# Mutating a minibinder against Rhodospirillales phosphoglycerate mutase

This site on phosphoglycerate mutase from Rhodospirillales mixes nonpolar side chains with charged ones across helices and loops. A binder has to cover the greasy surface without stranding polar groups away from water, and here the candidate is a helical minibinder of 64 residues. All structures and binding outcomes below are computed predictions, and none comes from an assay.

Target sequence: MSDAFLFIRHGETDYNRRGVRCGGDIDIPLTAQGAAQAKAAAEQLLADGLRPDAIFVSPLQRTRRTAEILAETLGFTEPLIPHEGLRERRLGDWNGQPIADTQAWFDAKLTPPGGESETAFRTRLERALVDILVRPYRLPLLVGSKGVARIFVELTGGARTAPVGNAEVVRFPRVVLPRLATETYATVGTS

Starting binder: MNEEFLSFLGPEAAAKFRQLDYEDWSDEDLLQYLILLYYYFRDDPEQVARIKKAMRAVLEEMER

A model of the two together, with the target as the first chain:
């Protein structure tokens, strides 16, 4: 088992090109550039000698298409594994609004009307990540969205501050959740 | 590695270990996977209790 898992953010969509929020409740396709980005990312994985033995994918068409392109380019022949828990945060009324105009709402951890709270989003991602990492894969690749990557940085204790770009591959440590380790050790003494 | 911790696990949790090449793991790596199992089974009190005993056994071995 490797000491890492891989994550990739889906390729470019029209909402990314326009600089507007795109939640998990908006199901739009990749642009032609987004598809090219996914192929280039797979070529880079091959060049780096990184060969995933499983591909988990968020249910959105932009993530599914990214995963399909990756699998084709990598010569990956196993079925892609859909995982609902990897879905981007539902953003409700924030969808389609400029990123620049809405950033303060994210910084304040507000809940979008008709969308998911930060707590609900984080909780289901914790469950999804645990479900994936207990499985006997040596190097799983998870295909998701920008908000998912942000939470995984937090859950793995990473120092990364820059947003994960379209079709950017990130290597996360398998050592999951320093906070959860601390909390779990505390419960071992209480029976 | 002392494998006493496996004796505390339920059959489902033990089966997950048997699918892995855990024999070359450090005690720290072993604890990391037991933490994952704790959260994976968190809604099953019997599994949680067994995993806590397995974790205690590993922690006690590390303290020797």
């Amino acid at each position: 088992m490797s000491d890492a898992f891989l994550f990739i953010r889906h390729g470019e969509t029209d909402y990314n090109r326009r600089g507007v929020r795109c939640g998990g409740d908006i199901d739009i396709p990749l642009t032609a550039q987004g598809a090219a980005q996914a192929k280039a990312a797979a070529e880079q994985l091959l060049a780096d000698g990184l060969r995933p033995d499983a591909i988990f994918v968020s249910p959105l068409q932009r993530t599914r298409r990214t995963a399909e392109i990756l699998a084709e380019t990598l010569g990956f022949t196993e079925p892609l594994i859909p995982h609902e828990g990897l879905r981007e945060r539902r953003l409700g009324d924030w969808n389609g609004q400029p990123i620049a105009d809405t950033q303060a709402w994210f910084d304040a951890k507000l809940t979008p009307p008709g969308g998911e709270s930060e707590t609900a989003f984080r909780t289901r991602l914790e469950r999804a990540l645990v479900d994936i990492l207990v499985r006997p894969y040596r190097l799983p690749l998870l295909v998701g969205s920008k908000g998912v990557a942000r939470i995984f940085v937090e859950l793995t204790g990473g120092a990364r501050t820059a947003p994960v770009g379209n079709a950017e591959v990130v290597r996360f440590p398998r050592v999951v959740l320093p906070r959860l380790a601390t909390e779990t050790y505390a419960t071992v003494g209480t029976s | 590695m002392n494998e006493e911790f496996l004796s505390f696990l339920g059959p489902e949790a033990a089966a997950k270990f048997r699918q892995l090449d855990y024999e070359d793991w450090s005690d720290e790596d072993l604890l990391q996977y037991l933490i994952l199992l704790y959260y994976y089974f968190r809604d099953d009190p019997e599994q949680v209790a067994r995993i806590k005993k397995a974790m205690r056994a590993v922690l006690e071995e590390m303290e020797r």

Every mutation is in the binder. Each variant is built from and compared with the current lead, which at first is the starting design.

1. L37R puts arginine in place of a helix 3 leucine that only grazes target Val134. Predicted binding is weaker, and no reliable pose emerges. A charge may be poorly tolerated beside this nonpolar patch, or the leucine may support the binder's own fold.

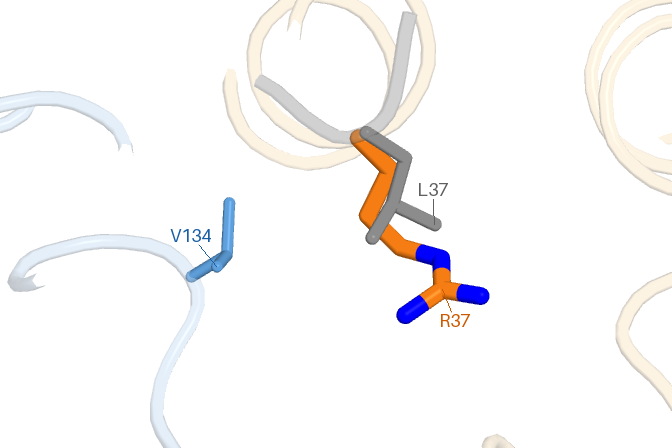
L37R beside target Val134, with the old side chain gray, the new one orange and the target's residues blue. Dashes in these pictures mark polar contacts in a single prediction; the text counts only contacts that most of the models share.

2. Y40M/R42E/R56N replaces Tyr40, which lies against target Asp131 and Val134; Arg42, which sits against the like-charged target Arg127; and Arg56, which touches target Val188 and hydrogen-bonds to its backbone. The calculation disfavors the variant and cannot place it with confidence. Any relief of charge repulsion may be outweighed by removing the ring and the hydrogen bond, but these effects cannot be separated.

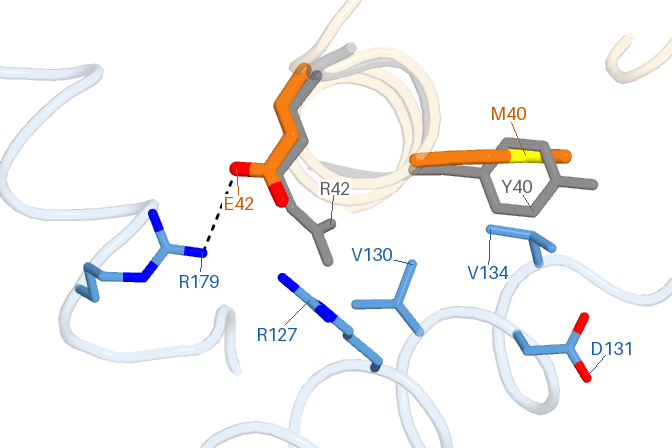
Y40M and R42E with target Arg127, Val130, Asp131 and Val134.

3. Y40F removes only the hydroxyl from the tyrosine that meets target Asp131 and Val134. Predicted binding is about the same, so the starting design stays. Phe40 keeps both contacts and adds target Val130, suggesting that the hydroxyl contributes little.

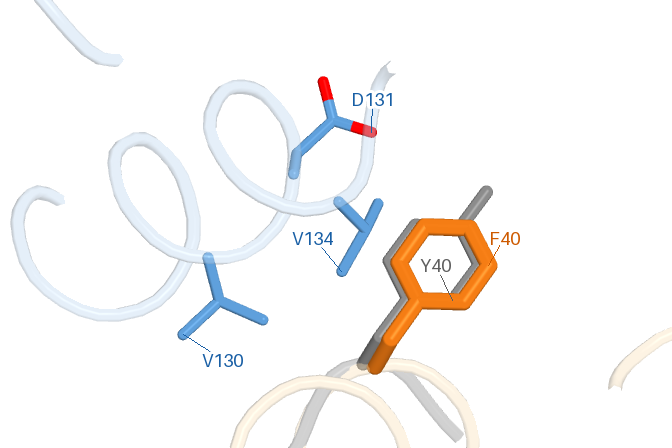
Y40F with target Val130, Asp131 and Val134.

4. Y40N/K52P/M55V changes that tyrosine and two helix 4 residues: Lys52, against target Thr187 and Ser191, and Met55, against target Thr184, Tyr185 and Val188. The variant underperforms in silico, with no dependable pose. Proline can break a helix, and the other replacements offer less nonpolar surface, so any of them could contribute.

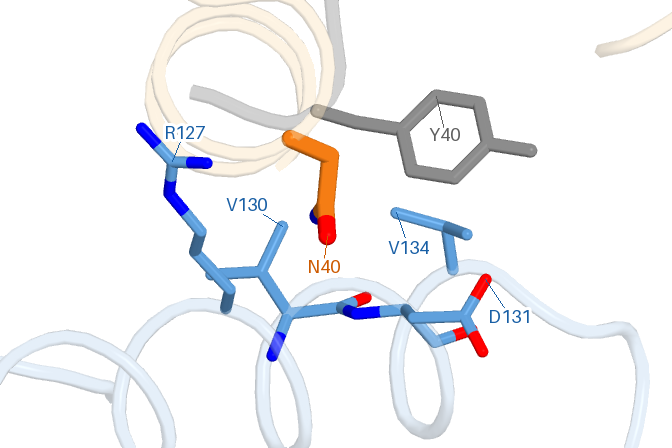
Y40N laid onto the earlier design's pose, with target Arg127, Val130, Asp131 and Val134.

5. L20Q swaps a loop leucine, resting on target Met1 and Pro136, for glutamine. The mutation is predicted to strengthen binding, and the variant becomes the current lead. Gln20 gives up target Met1, keeps Pro136 and hydrogen-bonds to the backbone of Val134. That bond, which a leucine side chain cannot make, is the likely source of the gain.

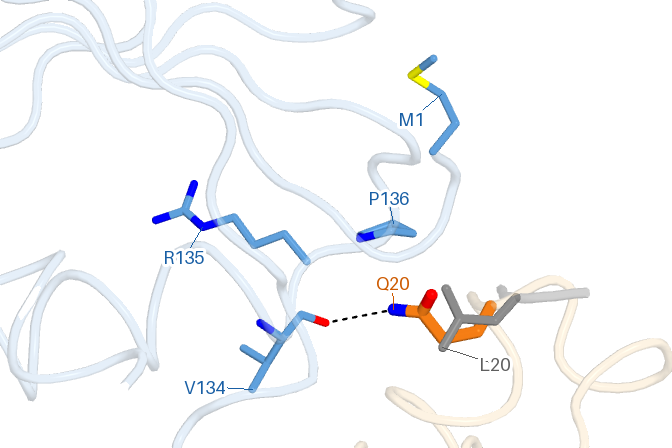
L20Q with target Met1, Val134, Arg135 and Pro136.

6. L30I/L36I/M55V alters Leu30, which has no lasting target contact; Leu36, now against target Leu133; and Met55, now against target Thr184 and Val188. The result is a predicted loss. Ile30 stays off the target, Ile36 touches target Leu133 and Val134, and Val55 keeps only target Val188. The shorter reach at position 55 is a plausible cause, though it is not tested alone.

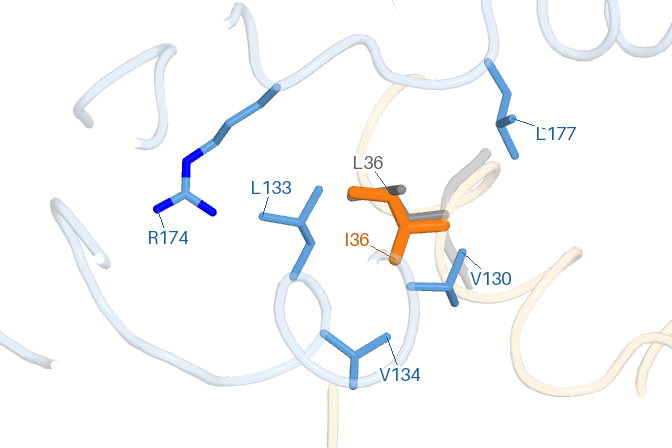
L36I with target Val130, Leu133, Val134 and Leu177.

7. Y39L replaces a helix 3 tyrosine that covers target Val130 and Leu180 and hydrogen-bonds to target Glu183. Predicted binding is weaker. Leu39 retains the nonpolar contacts but loses the hydrogen bond. Elsewhere, binder Arg42 and Arg56 lose their packing against target Arg127 and Val188, respectively. Leucine appears to give up interactions here without adding any.

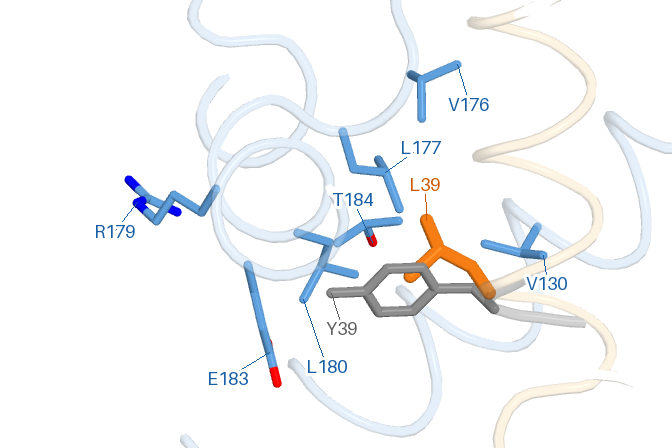
Y39L with target Val130, Val176, Leu180 and Glu183.

8. A14L/Y39L/E60Q replaces the same tyrosine, with its contacts to target Val130, Leu180 and Glu183, along with Ala14 in helix 2 and Glu60 in helix 4, neither in steady contact with the target. This variant outperforms the current lead in silico, and all three mutations carry forward. Leu39 now lies against target Val130 and Val176. Binder Leu36 also reaches Val176, binder Arg42 forms a salt bridge with target Glu126, and the backbone of binder Leu31 hydrogen-bonds to target Tyr185. Leu14 and Gln60 remain off the interface. Since Y39L alone is a predicted loss, one or both probably help indirectly, perhaps by changing how the helices settle.

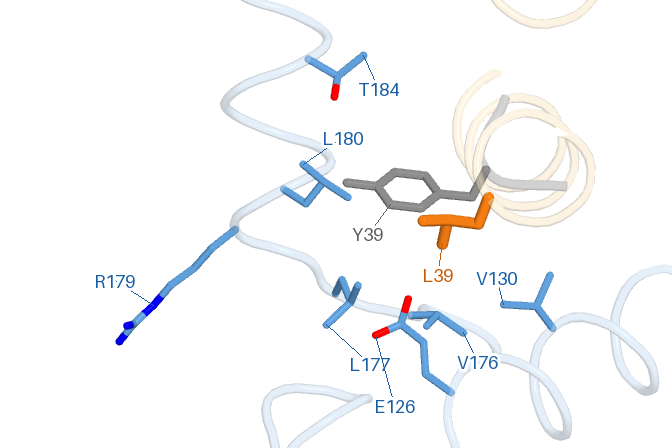
Y39L with target Glu126, Val130, Val176 and Leu180.

9. L36I/M55V/R56I changes Leu36, against target Leu133 and Val176; Met55, across target Thr184, Tyr185 and Val188; and Arg56, hydrogen-bonded to target Ser191 and the Val188 backbone. The predicted loss is large. Ile36 meets target Leu133 and Val134, but Val55 has no stable contact and Ile56 merely brushes target Val188. Binder Leu31 also leaves target Tyr185, and binder Asp43 loses a salt bridge with target Arg127. The loosening of helix 4 seems the likeliest cause.

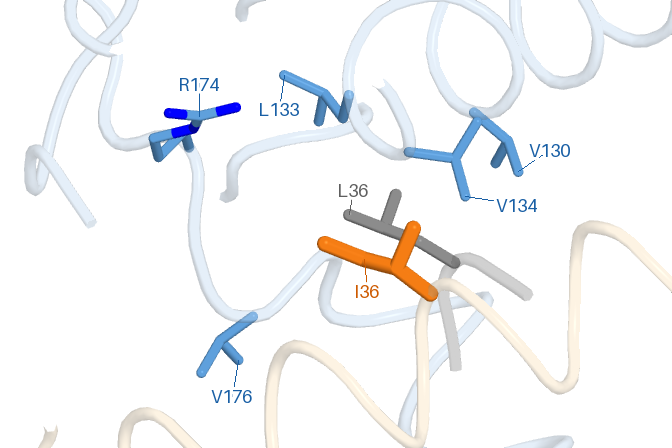
L36I with target Val130, Leu133, Val134 and Val176.

10. Q20F/D29H/I35M replaces Gln20, which touches target Pro136 and bonds to the Val134 backbone; Asp29, which has no steady target partner; and Ile35, against target Ala181 and Thr184. The combination is disfavored by the calculation. Phe20 keeps only the proline contact, His29 skims target Met1, and Met35 adds target Tyr185. Binder Leu31 loses its hydrogen bond to that tyrosine, and binder Leu36 shifts from target Val176 to Val130 and Val134. The added packing apparently does not repay the lost hydrogen bonds.

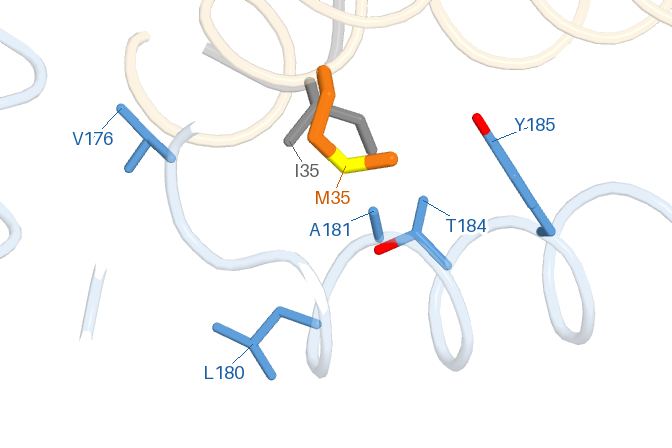
I35M with target Leu180, Ala181, Thr184 and Tyr185.

11. K16I/S26T/L36I changes Lys16 in helix 2 and Ser26 in a loop, both without regular target contact, and Leu36, against target Leu133 and Val176. Predicted binding is stronger, making this the current lead. Ile36 trades target Val176 for Val134, which Ile16 also grazes, while Thr26 stays clear. Binder Gln32, Tyr38 and Leu39 gain target Val175, Leu180 and Leu177, respectively, although contacts with target Thr184 and Asp131 and the salt bridge to Arg127 go. A shift toward nonpolar packing may explain the gain. L36I cannot take sole credit, as it also appears in two disfavored variants, both containing M55V.

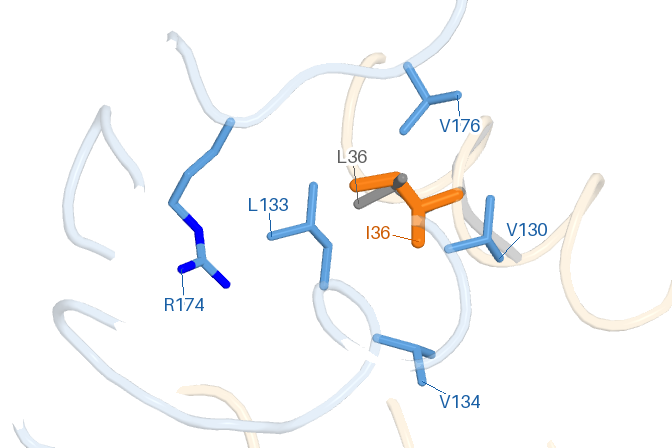
L36I with target Leu133, Val134, Arg174 and Val176.

12. Q19M/L39M/R56N alters Gln19, on target Pro136; Leu39, nestled among target Val130, Val176, Leu177 and Leu180; and Arg56, now only just reaching target Gly189. The variant underperforms by a wide margin in silico and yields no trustworthy pose. Flexible methionine may fit the nonpolar cluster less well than leucine, but there are no contacts to show which mutation is responsible.

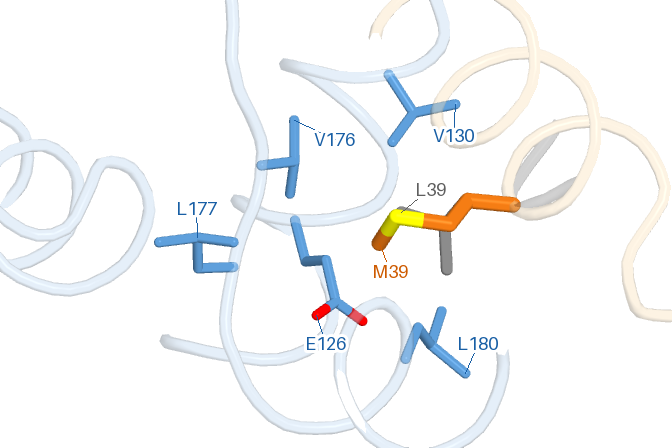
L39M with target Val130, Val176, Leu177 and Leu180.

13. D29G/I36Q/M55L replaces Asp29, now against target Met1; Ile36, against target Leu133 and Val134; and Met55, against target Tyr185. Predicted binding is far weaker, and the binder's placement is uncertain. Glutamine would bring a polar amide onto a greasy surface, glycine may loosen helix 3, and leucine reshapes the helix 4 contact. Their individual shares are unknown.

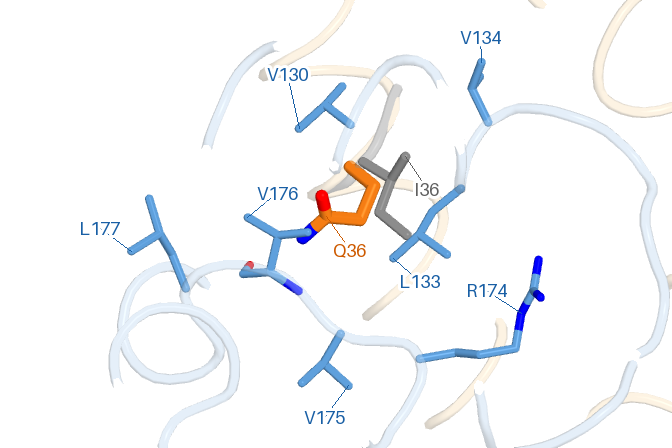
I36Q laid onto the earlier design's pose, with target Val130, Leu133, Val134 and Val176.

14. K52V exchanges the helix 4 lysine, now lying against target Val188, for valine. It is predicted to weaken binding greatly. Val52 still touches target Val188, and binder Met55 and Leu59 join it, so the local contacts do not explain the result. In helix 3, however, binder Ile35, Tyr38 and Leu39 lose target Ala181, Leu180 and Leu177, respectively. Lysine's length or charge may help hold the two helices in a productive arrangement.

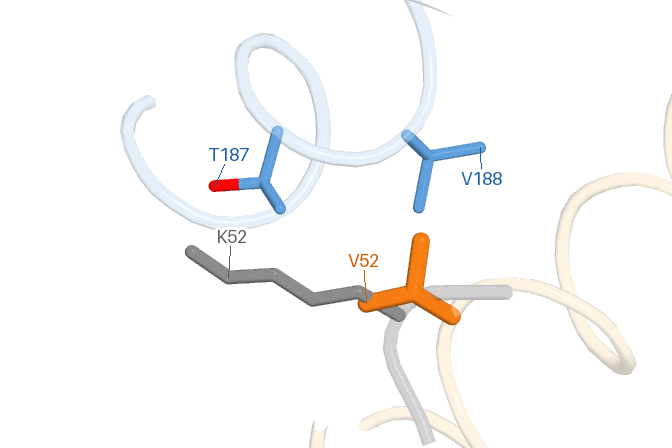
K52V with target Thr187 and Val188.

15. Y38H/L39M/K52E changes Tyr38, on target Leu180; Leu39, among target Val130, Val176, Leu177 and Leu180; and Lys52, on target Val188. The calculation strongly disfavors it. His38 moves to target Thr184, Met39 trades target Leu177 and Leu180 for Glu126, and Glu52 scarcely reaches target Val188. Binder Tyr40 and Met55 regain target Asp131 and Val188, respectively. Uncovering the target's leucines is probably costly, and replacing Lys52 may be too.

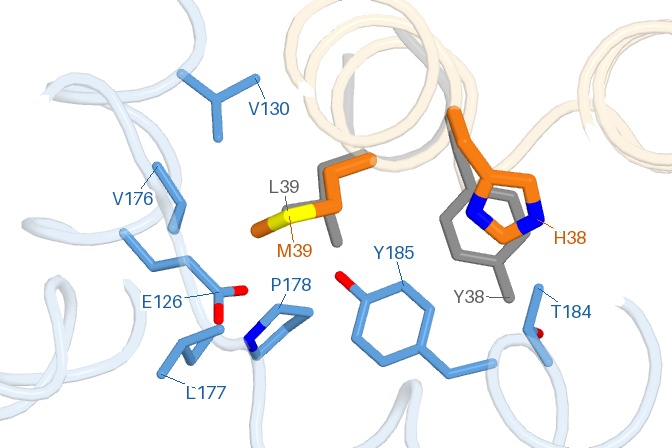
L39M and Y38H with target Glu126, Val130, Val176, Leu177 and Thr184.

The best design is variant 11, which carries A14L/K16I/L20Q/S26T/L36I/Y39L/E60Q. Its predicted binding is far stronger than that of the starting design, and its interface is modelled with confidence.

Final binder: MNEEFLSFLGPEALAIFRQQDYEDWTDEDLLQYLIILYLYFRDDPEQVARIKKAMRAVLQEMER

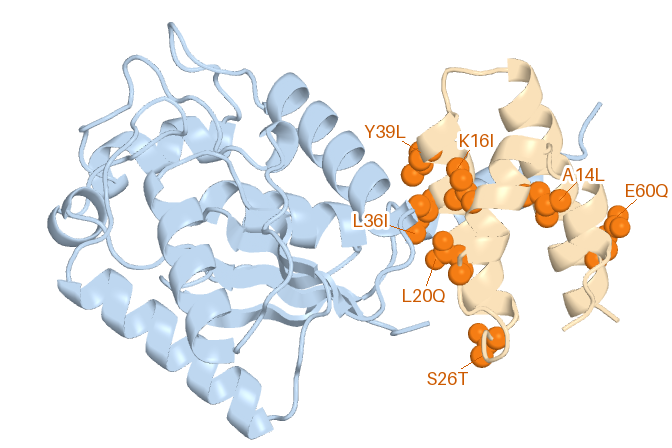
The whole final complex, with the target pale blue, the binder pale orange and the side chains that differ from the start as orange spheres.

The predictions favor a largely nonpolar face on binder helix 3. Ile36 covers target Leu133 and Val134, Leu39 sits among target Val130, Val176, Leu177 and Leu180, and Ile35 and Tyr38 add packing around that last leucine. Ile36 and Leu39 are favored only alongside their accompanying mutations. Position 40 accepts either tyrosine or phenylalanine, which suggests that the ring is what counts.

Around this face, the calculation favors well-placed polar groups. Binder Gln20, the only gain traced to a single mutation, joins binder Tyr33 in hydrogen-bonding to the backbone of target Val134, while binder Arg42 pairs with target Glu126. On helix 4, it favors keeping the long side chains of Lys52 and Met55 against target Val188 and Tyr185.

The clearest things to avoid are arginine at binder position 37, valine at 52 and Y39L without its partners, each a predicted loss on its own. Combined mutations give less certain warnings against polar amides at 36 or 40, methionine at 39, phenylalanine at 20, and replacing Met55 or Arg56.